Engineer: The target is the YcgL domain-containing protein VP0875 from Vibrio parahaemolyticus serotype O3:K6.

Target sequence: MLCSIYKSSKKEGTYLYIPKKDDFSQVPDTLMQMFGKPIPVMTIKLDGRKLAQVDIEKVKASLQNDGFFLQVPPPPENLLEKYKEQKAQQKNEQ

Starting nanobody, numbered sequentially: EVQLVESGGGLVQAGGSLRLSCAASGFTVSDSLTGWYRQAPGKQRVVVASIAYLGLTLYSNSVKGRFTISRDNAKNTVYLQMNSLKPEDTAVYYCAKSDTYGIGLTAALYDYWGQGTQVTVSS

Here is the predicted structure of the unmutated complex.
């Protein structure tokens, strides 16, 4: 199964998968308003691939049944821990 | 352990309203993809609405404009406000939660399901 991947112009870390390049007709209007202008990233074949942050079978099912899949970044559960890690990384690079 | 407990179902006449509640435990609704699905007798479970942690809501075309999904983060509860009910809305309504960082309507995205609450709309 082929899919085309677009990056959100408004929301960092947010990616839209659709089964047909440049065909956003199946994507809800409210999602497109949140997503902004789609920035093309790539077209890939999903079969036999491993995606870093999503179950490929869930993506395939969403493309087949909904005509899209929206990948969103994980919630910021430990903002203090992420801040501490960023500061530590900056120190180590100095 | 993830648990989802639906309530608020019942018998209502066509044109009426009901509000369903989904009390969640074992996860935070504000950080998750959750949704409402329904299953009429002898039919497949179909999507009603979903809500993502970013607050984005999606609806099936059959309920758009009549149903509203929302959440109360302090109570860790997801709601479905059902207005202008029709006999074809009669079904068992299920609350669901996904482990996926995404949004969509397909039941295949959802990993945890409640026991369901019956909604019956009489003509």
């Amino acid at each position: 199964m082929l899919c085309s991947i677009y990056k959100s112009s408004k929301k960092e870390g947010t990616y839209l998968y659709i089964p047909k390049k440049d065909d956003f007709s199946q994507v809800p209007d409210t999602l497109m308003q949140m997503f902004g202008k789609p920035i093309p990233v790539m077209t890939i074949k999903l079969d036999g691939r491993k995606l870093a942050q999503v179950d490929i079978e869930k993506v395939k099912a969403s493309l087949q049944n909904d005509g899209f899949f929206l990948q969103v970044p994980p919630p910021p559960e430990n903002l203090l821990e992420k801040y501490k890690e960023q500061k530590a990384q900056q120190k180590n690079e100095q | 352990e993830v648990q989802l407990v639906e309530s608020g179902g019942g018998l209502v006449q066509a044109g009426g309203s009901l509000r369903l509640s989904c009390a969640a435990s074992g996860f935070t609704v504000s950080d998750s993809l959750t949704g409402w699905y329904r299953q009429a007798p002898g039919k497949q479970r179909v999507v009603v609405a979903s809500i993502a942690y970013l607050g984005l809501t999606l609806y099936s075309n059959s309920v758009k404009g009549r149903f509203t999904i929302s959440r109360d983060n302090a109570k860790n509860t997801v709601y479905l406000q059902m207005n202008s009910l029709k006999p074809e809305d009669t079904a068992v309504y299920y609350c669901a939660k996904s482990d996926t960082y995404g949004i969509g309507l397909t039941a295949a995205l959802y990993d945890y399901w409640g026991q369901g609450t019956q909604v019956t709309v009489s003509s």

All structures and binding outcomes here are predicted rather than measured.

What does Ile103Leu/Leu105His/Thr106Tyr do in the binder's CDR3?

Analyst: Ile103 lies against the target's Leu70, their backbones hydrogen-bonded. The backbones of Leu105 and Thr106 bond to target Asp66, and Thr106 also meets Ser62 and bonds to Asn65 on that helix. The variant underperforms the starting design in silico. No reliable pose emerges, so contacts cannot explain why.

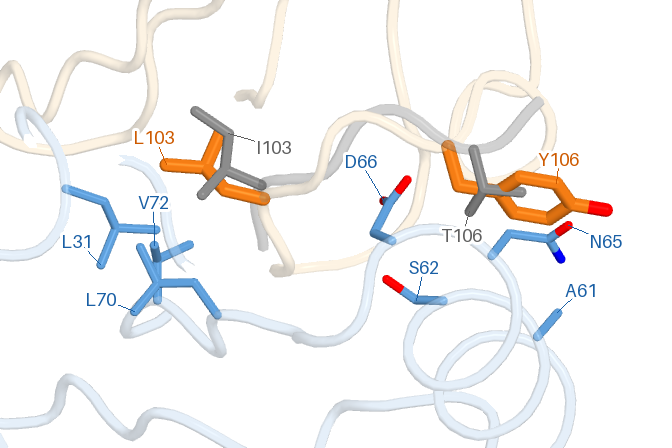
Thr106Tyr and Ile103Leu near target Asn65, Asp66 and Leu70, with old side chains gray, new ones orange and target residues blue. In every panel, a dashed line is a polar contact in that particular model; only those that persist from model to model count as bonds in the text.

Engineer: What about Gly104Lys/Leu105Tyr/Asp111Trp in the same loop?

Analyst: Gly104 grazes target Asp66, Leu105 bonds to it, and Asp111 forms a salt bridge with target Lys58. This is expected to reduce affinity greatly. The binder cannot be placed confidently. Tryptophan cannot keep the salt bridge, which may contribute.

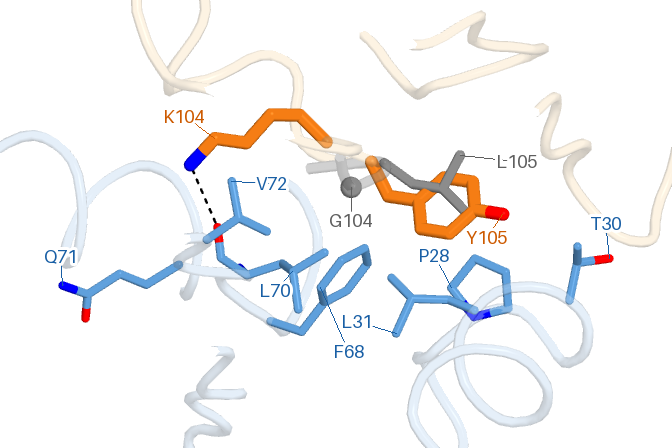
Leu105Tyr and Gly104Lys, with the old binder overlaid on the new pose, near target Pro28, Phe68 and Leu70.

Engineer: And Tyr53Phe/Tyr101Val/Leu105Lys?

Analyst: Tyr53, in CDR2, contacts target Val72 and bonds to the Pro73 backbone. Tyr101 pairs backbones with target Val72 and covers Pro74 and Pro75, while Leu105 holds target Asp66. The variant underperforms in silico, with no dependable pose. Losing the aromatic ring over the prolines is one possible cause.

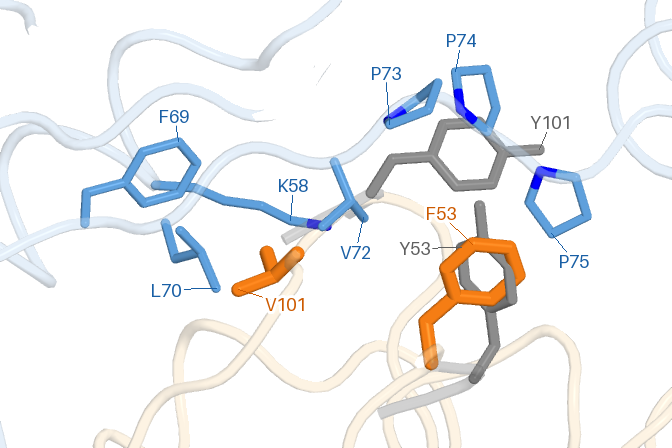
Tyr101Val and Tyr53Phe beside target Val72, Pro73, Pro74 and Pro75.

Engineer: How does Tyr53Leu/Thr100Gln/Ile103Met fare?

Analyst: Thr100, in CDR3, bonds to target Lys58 and touches Phe69; Tyr53 and Ile103 sit on target Pro73 and Leu70. Predicted affinity is about unchanged, so the parent sequence stays. Gln100 reaches the backbones of target Gln53 and Asp55, Leu53 shifts to target Pro74 and Pro75 without a hydrogen bond, and Met103 keeps the backbone pairing. Gains and losses may cancel.

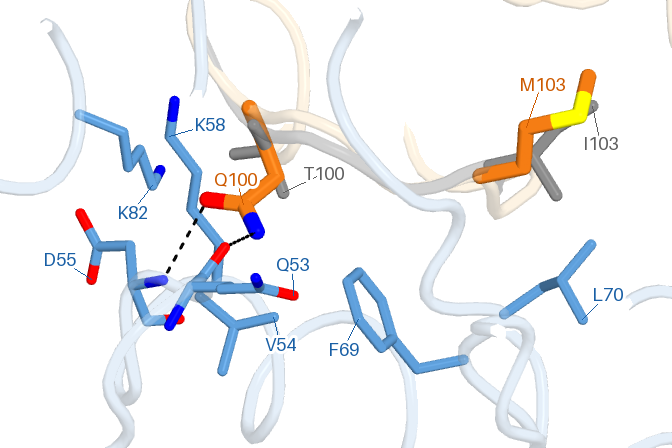
Thr100Gln and Ile103Met with target Gln53, Asp55, Lys58 and Leu70.

Engineer: What happens with Asp31Tyr/Leu54Gln/Ile103Phe?

Analyst: Asp31, in CDR1, rests on target Pro75 near the like-charged Glu77. Leu54 touches target Val72, and Ile103 target Leu70. The variant ties in silico and is not kept. Tyr31 contacts Pro75 and Glu77 without repulsion, and Phe103 retains Leu70, but Gln54 leaves Val72, perhaps offsetting any benefit.

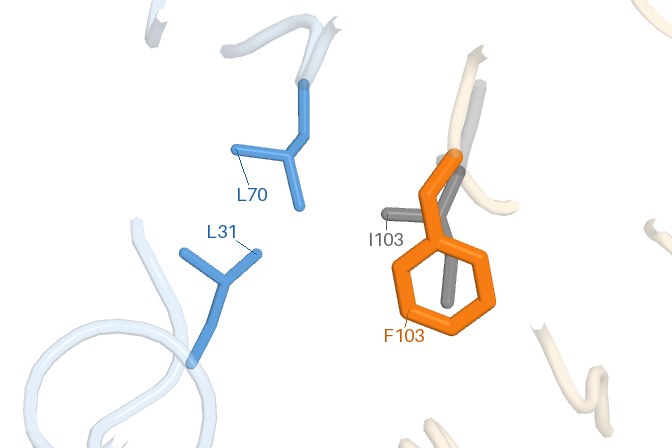
Ile103Phe beside target Leu31 and Leu70.

Engineer: And Leu56Tyr/Thr106Tyr/Leu109Tyr?

Analyst: Leu56, in CDR2, touches target Met34, Thr106 bonds to target Asn65, and Leu109 lies on target Lys58 and Phe69. The set is expected to reduce affinity. All three tyrosines find contacts, but the hydrogen bond to Asn65 disappears, as does binder Thr100's to Lys58. The rings may be too bulky along this helix.

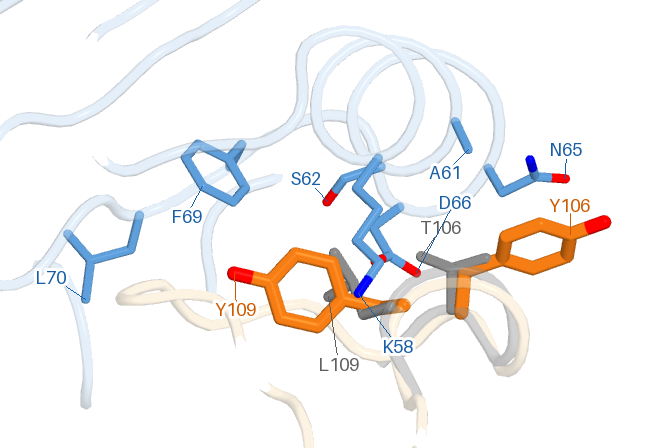
Thr106Tyr and Leu109Tyr against target Lys58, Ala61, Asn65 and Phe69.

Engineer: What comes of Tyr53Asn/Thr100Ile/Ile103Leu?

Analyst: The old residues hydrogen-bond to target Pro73, Lys58 and Leu70, respectively. This variant slightly outperforms in silico and becomes the parent sequence. Asn53 only skims the target's Val72 to Pro75 stretch, Ile100 nestles against target Lys58 and Phe69, and Leu103 preserves the backbone pairing. Isoleucine may suit the aromatic ring and lysine's hydrocarbon stem, though no substitution is isolated.

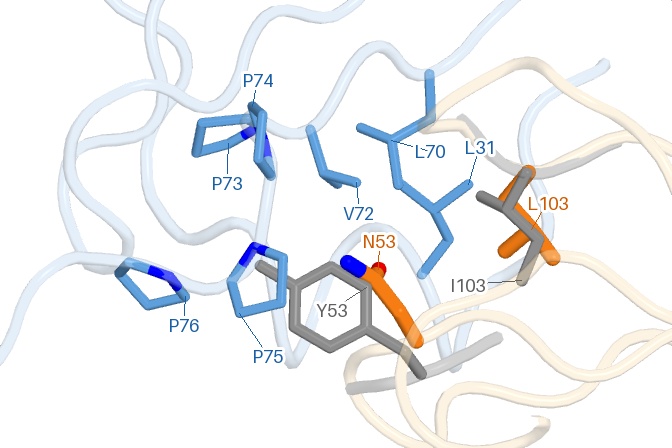
Tyr53Asn and Ile103Leu near target Leu70, Val72 and Pro73.

Engineer: From there, what does Ser32His/Asn53Tyr/Leu54Asn do?

Analyst: In this parent sequence, Ser32 and Leu54 lack steady contacts, and Asn53 only brushes the target. Affinity is expected to fall. Tyr53 regains its bond to target Pro73, His32 stays clear, Asn54 grazes target Val72, and binder Asp31 loses target Pro75. The tyrosine may displace its neighbors.

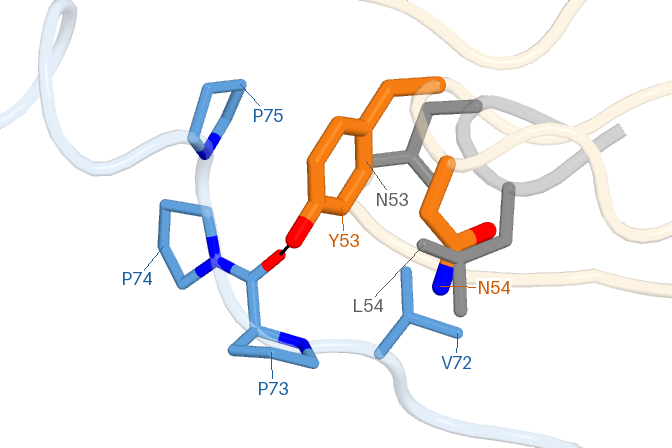
Asn53Tyr and Leu54Asn along target Val72 to Pro75.

Engineer: And Leu54Asn alone?

Analyst: Leu54 has no lasting partner on the target. The substitution is expected to enhance affinity and is carried forward. Asn54 settles against target Val72, perhaps because a smaller polar group fits this spot better. That suggests the previous loss came from His32, Tyr53 or both.

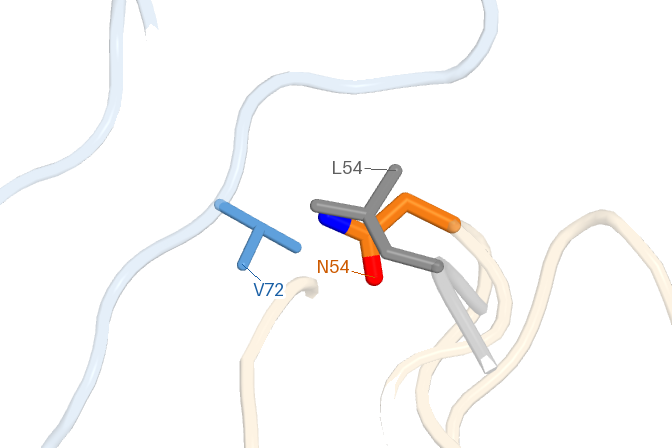
Leu54Asn beside target Val72.

Engineer: What about Gly102Trp/Leu103Met/Asp111Glu?

Analyst: Gly102 lies lightly along the target from Phe69 to Val72, Leu103 pairs with target Leu70, and Asp111 bridges to target Lys58. The variant underperforms badly in silico and has no trustworthy pose. Methionine at 103 appeared in a neutral variant, so suspicion falls on tryptophan crowding the strand or glutamate altering the salt bridge's geometry.

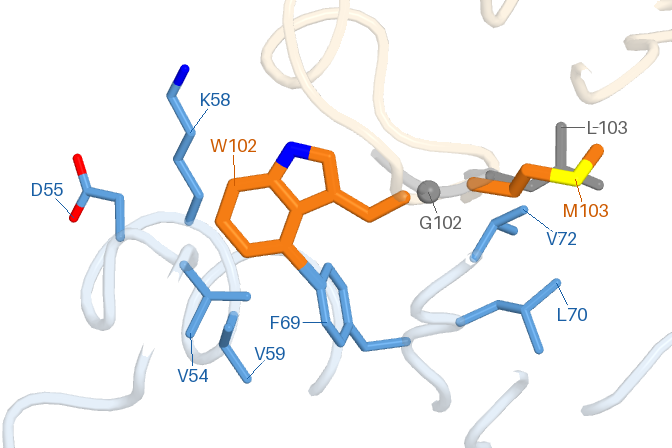
Gly102Trp and Leu103Met near target Val54, Lys58, Phe69 and Leu70.

Engineer: How does Asp31Asn/Thr34Met/Leu56Ile compare?

Analyst: Asp31 touches target Pro75 and Leu56 target Met34, while the binder's Thr34, in CDR1, has no steady contact. The variant outperforms in silico and becomes the parent sequence. Asn31 and Ile56 keep the same partners, and the binder's new Met34 gains none, so contacts do not explain the improvement. Methionine might support the loops from within.

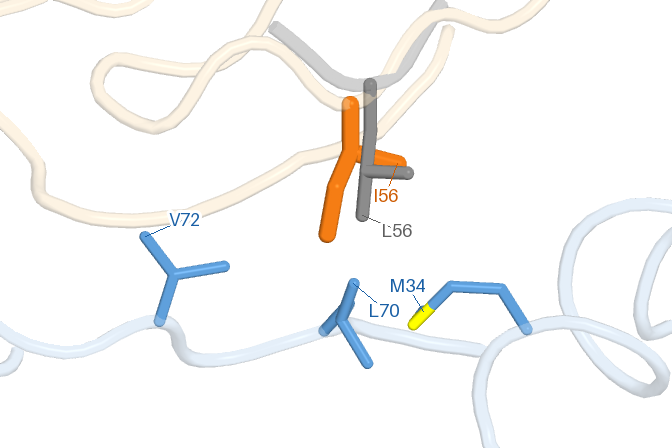
Leu56Ile with target Met34, Leu70 and Val72.

Engineer: What follows from Asn31Asp/Ile100Thr/Leu103Phe?

Analyst: On the target, Asn31 meets Pro75, Ile100 meets Lys58 and Phe69, and Leu103 meets Leu70. These substitutions are expected to reduce affinity sharply. Thr100 bonds to Lys58 but gives up Phe69, Asp31 approaches the like-charged target Glu81, and binder Asn54 loses target Val72. Phe103 keeps its pairing. Lost hydrophobic packing is a plausible contributor.

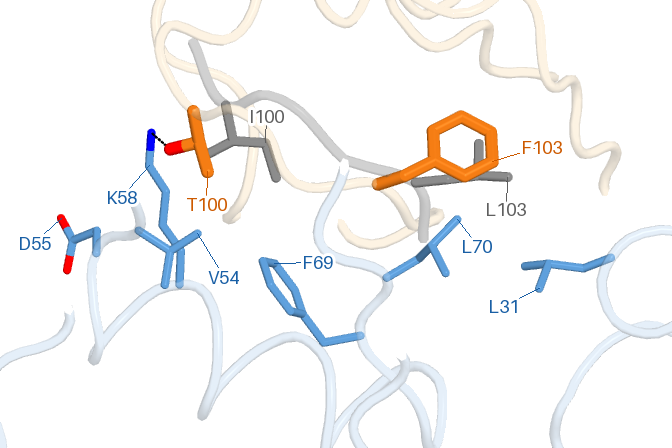
Leu103Phe and Ile100Thr near target Lys58, Phe69 and Leu70.

Engineer: And Tyr110Phe?

Analyst: Tyr110, in CDR3, makes no sustained target contact. Expected affinity hardly moves, and the parent sequence stands. Phe110 makes none either, so the hydroxyl appears dispensable.

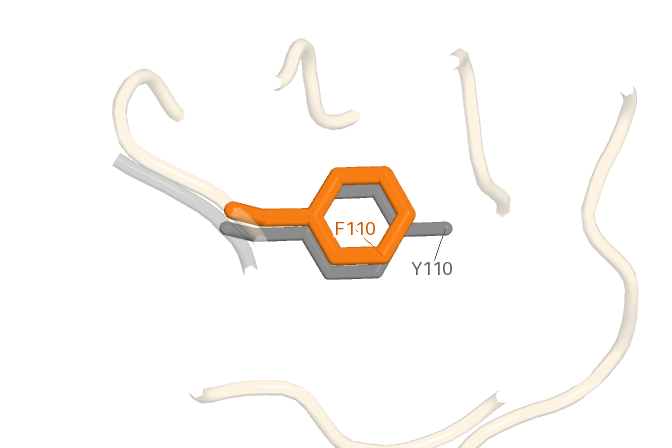
Tyr110Phe, with no target residue close enough to draw.

Engineer: What does the reversal Ile56Leu show?

Analyst: Ile56 rests on target Met34. The variant matches the parent sequence in silico and is not adopted. Leu56 covers the same methionine, suggesting either isomer serves. New contacts from binder Glu1 to target Ala88 and Asn92 bring no evident advantage.

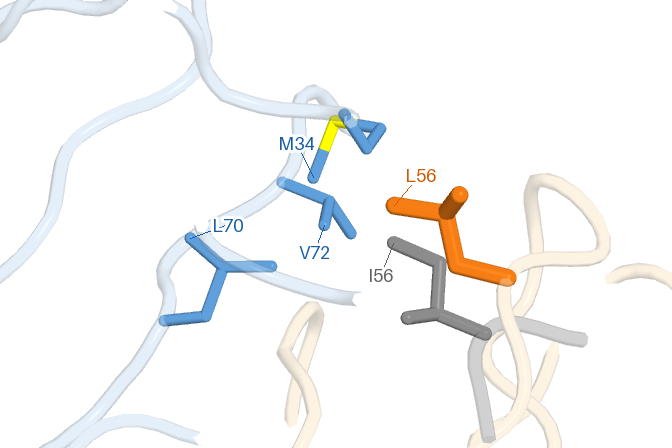
Ile56Leu beside target Met34, Leu70 and Val72.

Engineer: And Asn53Tyr by itself?

Analyst: Asn53 now hydrogen-bonds to the backbone of target Pro73. The variant underperforms by a wide margin in silico. Tyr53 bonds to the target's Pro73 and Pro74 backbones and spreads over the prolines, but binder Asn54 loses target Val72, and binder Asn31 moves from target Pro75 to Glu77. The ring seems to gain contacts at its neighbors' expense, echoing the earlier variant that restored it.

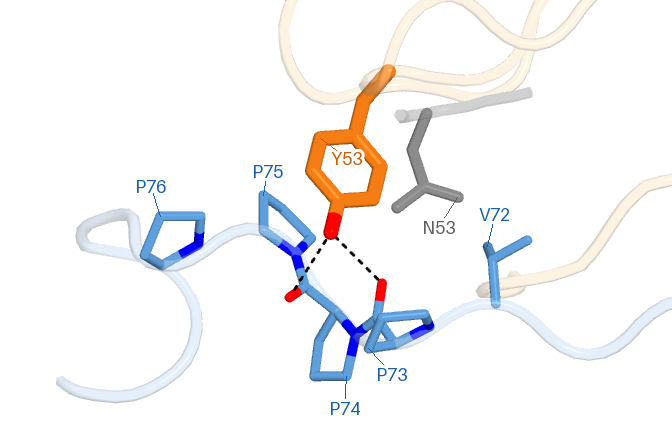
Asn53Tyr along target Val72 to Pro76.

Engineer: What about Asn31Asp alone?

Analyst: Asn31 lies on target Pro75. Affinity is expected to stay level, so Asn31 remains. Asp31 keeps that contact, near the like-charged target Glu85, which binder Thr28 now bonds to. The earlier sharp loss therefore probably involves Ile100Thr, Leu103Phe or both. Neutral reversals at 31 and 56 also hint that Thr34Met matters, although it is never tested alone.

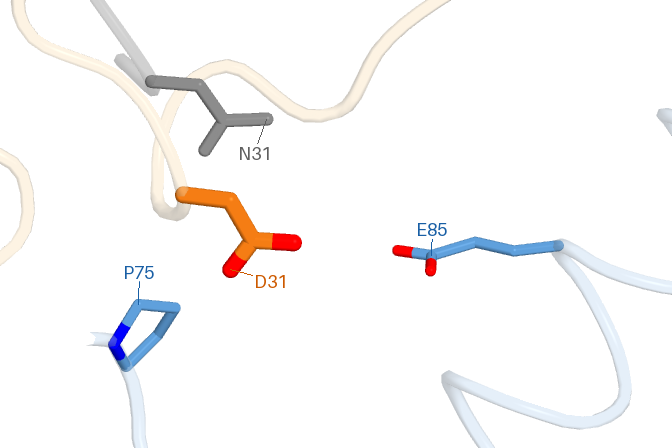
Asn31Asp with target Pro75 and Glu85.

Engineer: How does Asn31Tyr/Ile56Val/Gly102Phe do?

Analyst: Asn31 and Ile56 touch target Pro75 and Met34, and Gly102 skims the target strand. It underperforms in silico. Tyr31 bonds to target Glu77, Val56 adds target Lys11 and Leu70, and Phe102 reaches in among target Leu51, Val54, Val59 and Phe69. However, binder Ile100, Thr106 and Leu58 lose their packing against target Phe69, Asn65 and Pro28, respectively. The added bulk may disturb the existing fit.

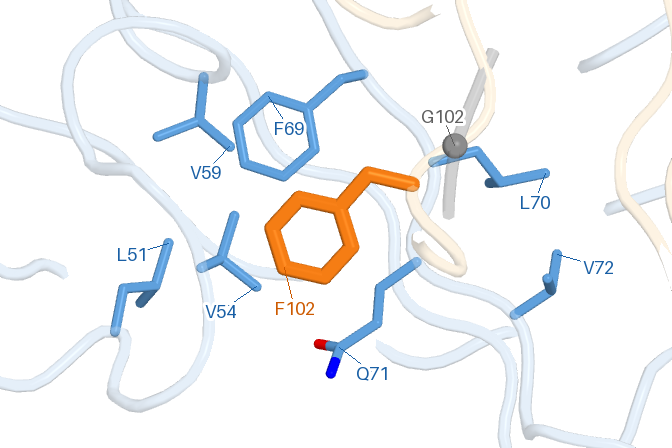
Gly102Phe among target Leu51, Val54, Val59, Phe69 and Gln71.

Engineer: And Asn31Tyr/Gly102Trp/Leu103Lys?

Analyst: Asn31 sits on target Pro75, Gly102 beside the strand, and Leu103 against target Leu70. A large reduction in affinity is expected. With no credible pose the cause is uncertain, but bulk at 102 and a charge beside the hydrophobic Leu70 are both candidates.

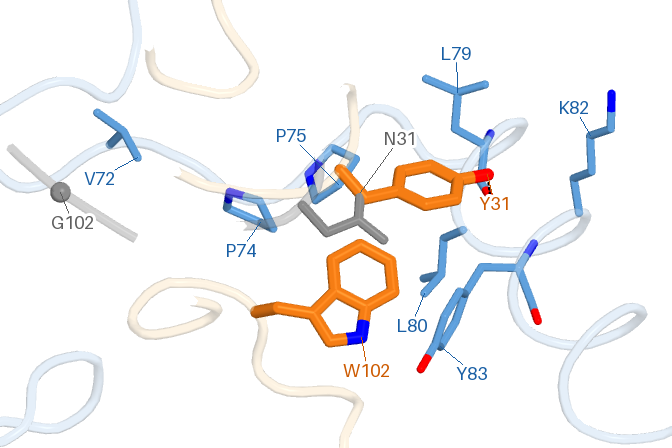
Asn31Tyr and Gly102Trp near target Val72, Pro75, Leu79 and Tyr83.

Engineer: Which design is best overall?

Analyst: The one carrying Asp31Asn/Thr34Met/Tyr53Asn/Leu54Asn/Leu56Ile/Thr100Ile/Ile103Leu. It far outperforms the starting nanobody in silico, with a moderately confident predicted interface.

Final sequence: EVQLVESGGGLVQAGGSLRLSCAASGFTVSNSLMGWYRQAPGKQRVVVASIANNGITLYSNSVKGRFTISRDNAKNTVYLQMNSLKPEDTAVYYCAKSDIYGLGLTAALYDYWGQGTQVTVSS

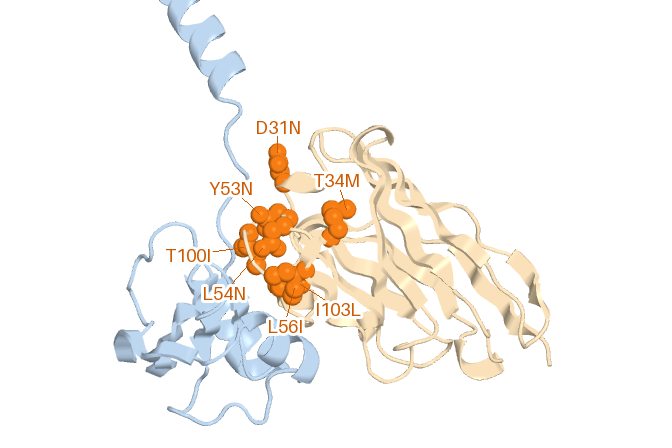
The whole final complex, with the target pale blue, the binder pale orange and side chains that differ from the start as orange spheres.

Engineer: What does this target want from a binder?

Analyst: The predictions favor a CDR3 that pairs backbones with the target's Leu70 and Val72, using an aliphatic residue at 103 and a Tyr101 whose ring can cover the neighboring prolines. They favor hydrophobic Ile100 and Leu109 over target Lys58 and Phe69, with Asp111 supplying the salt bridge. At the target helix, compact Thr106 bonds to Asn65, and the binder backbone at 105 and 106 holds Asp66. These preferences rest on contacts and combined substitutions.

The clearest single-position evidence is in CDR2, where small, polar asparagine is preferred over tyrosine at 53 and leucine at 54, facing target Pro73 and Val72. Leucine or isoleucine at 56 suits target Met34, and binder Leu58 covers target Pro28, Leu31 and Phe68. In CDR1, position 31 accepts asparagine or aspartate, and methionine at 34 may help indirectly.

The predictions argue against tyrosine at 53 and, less directly, against aromatic rings at 102 or 106 and replacing Asp111. Here, a larger side chain often adds contacts without improving predicted affinity.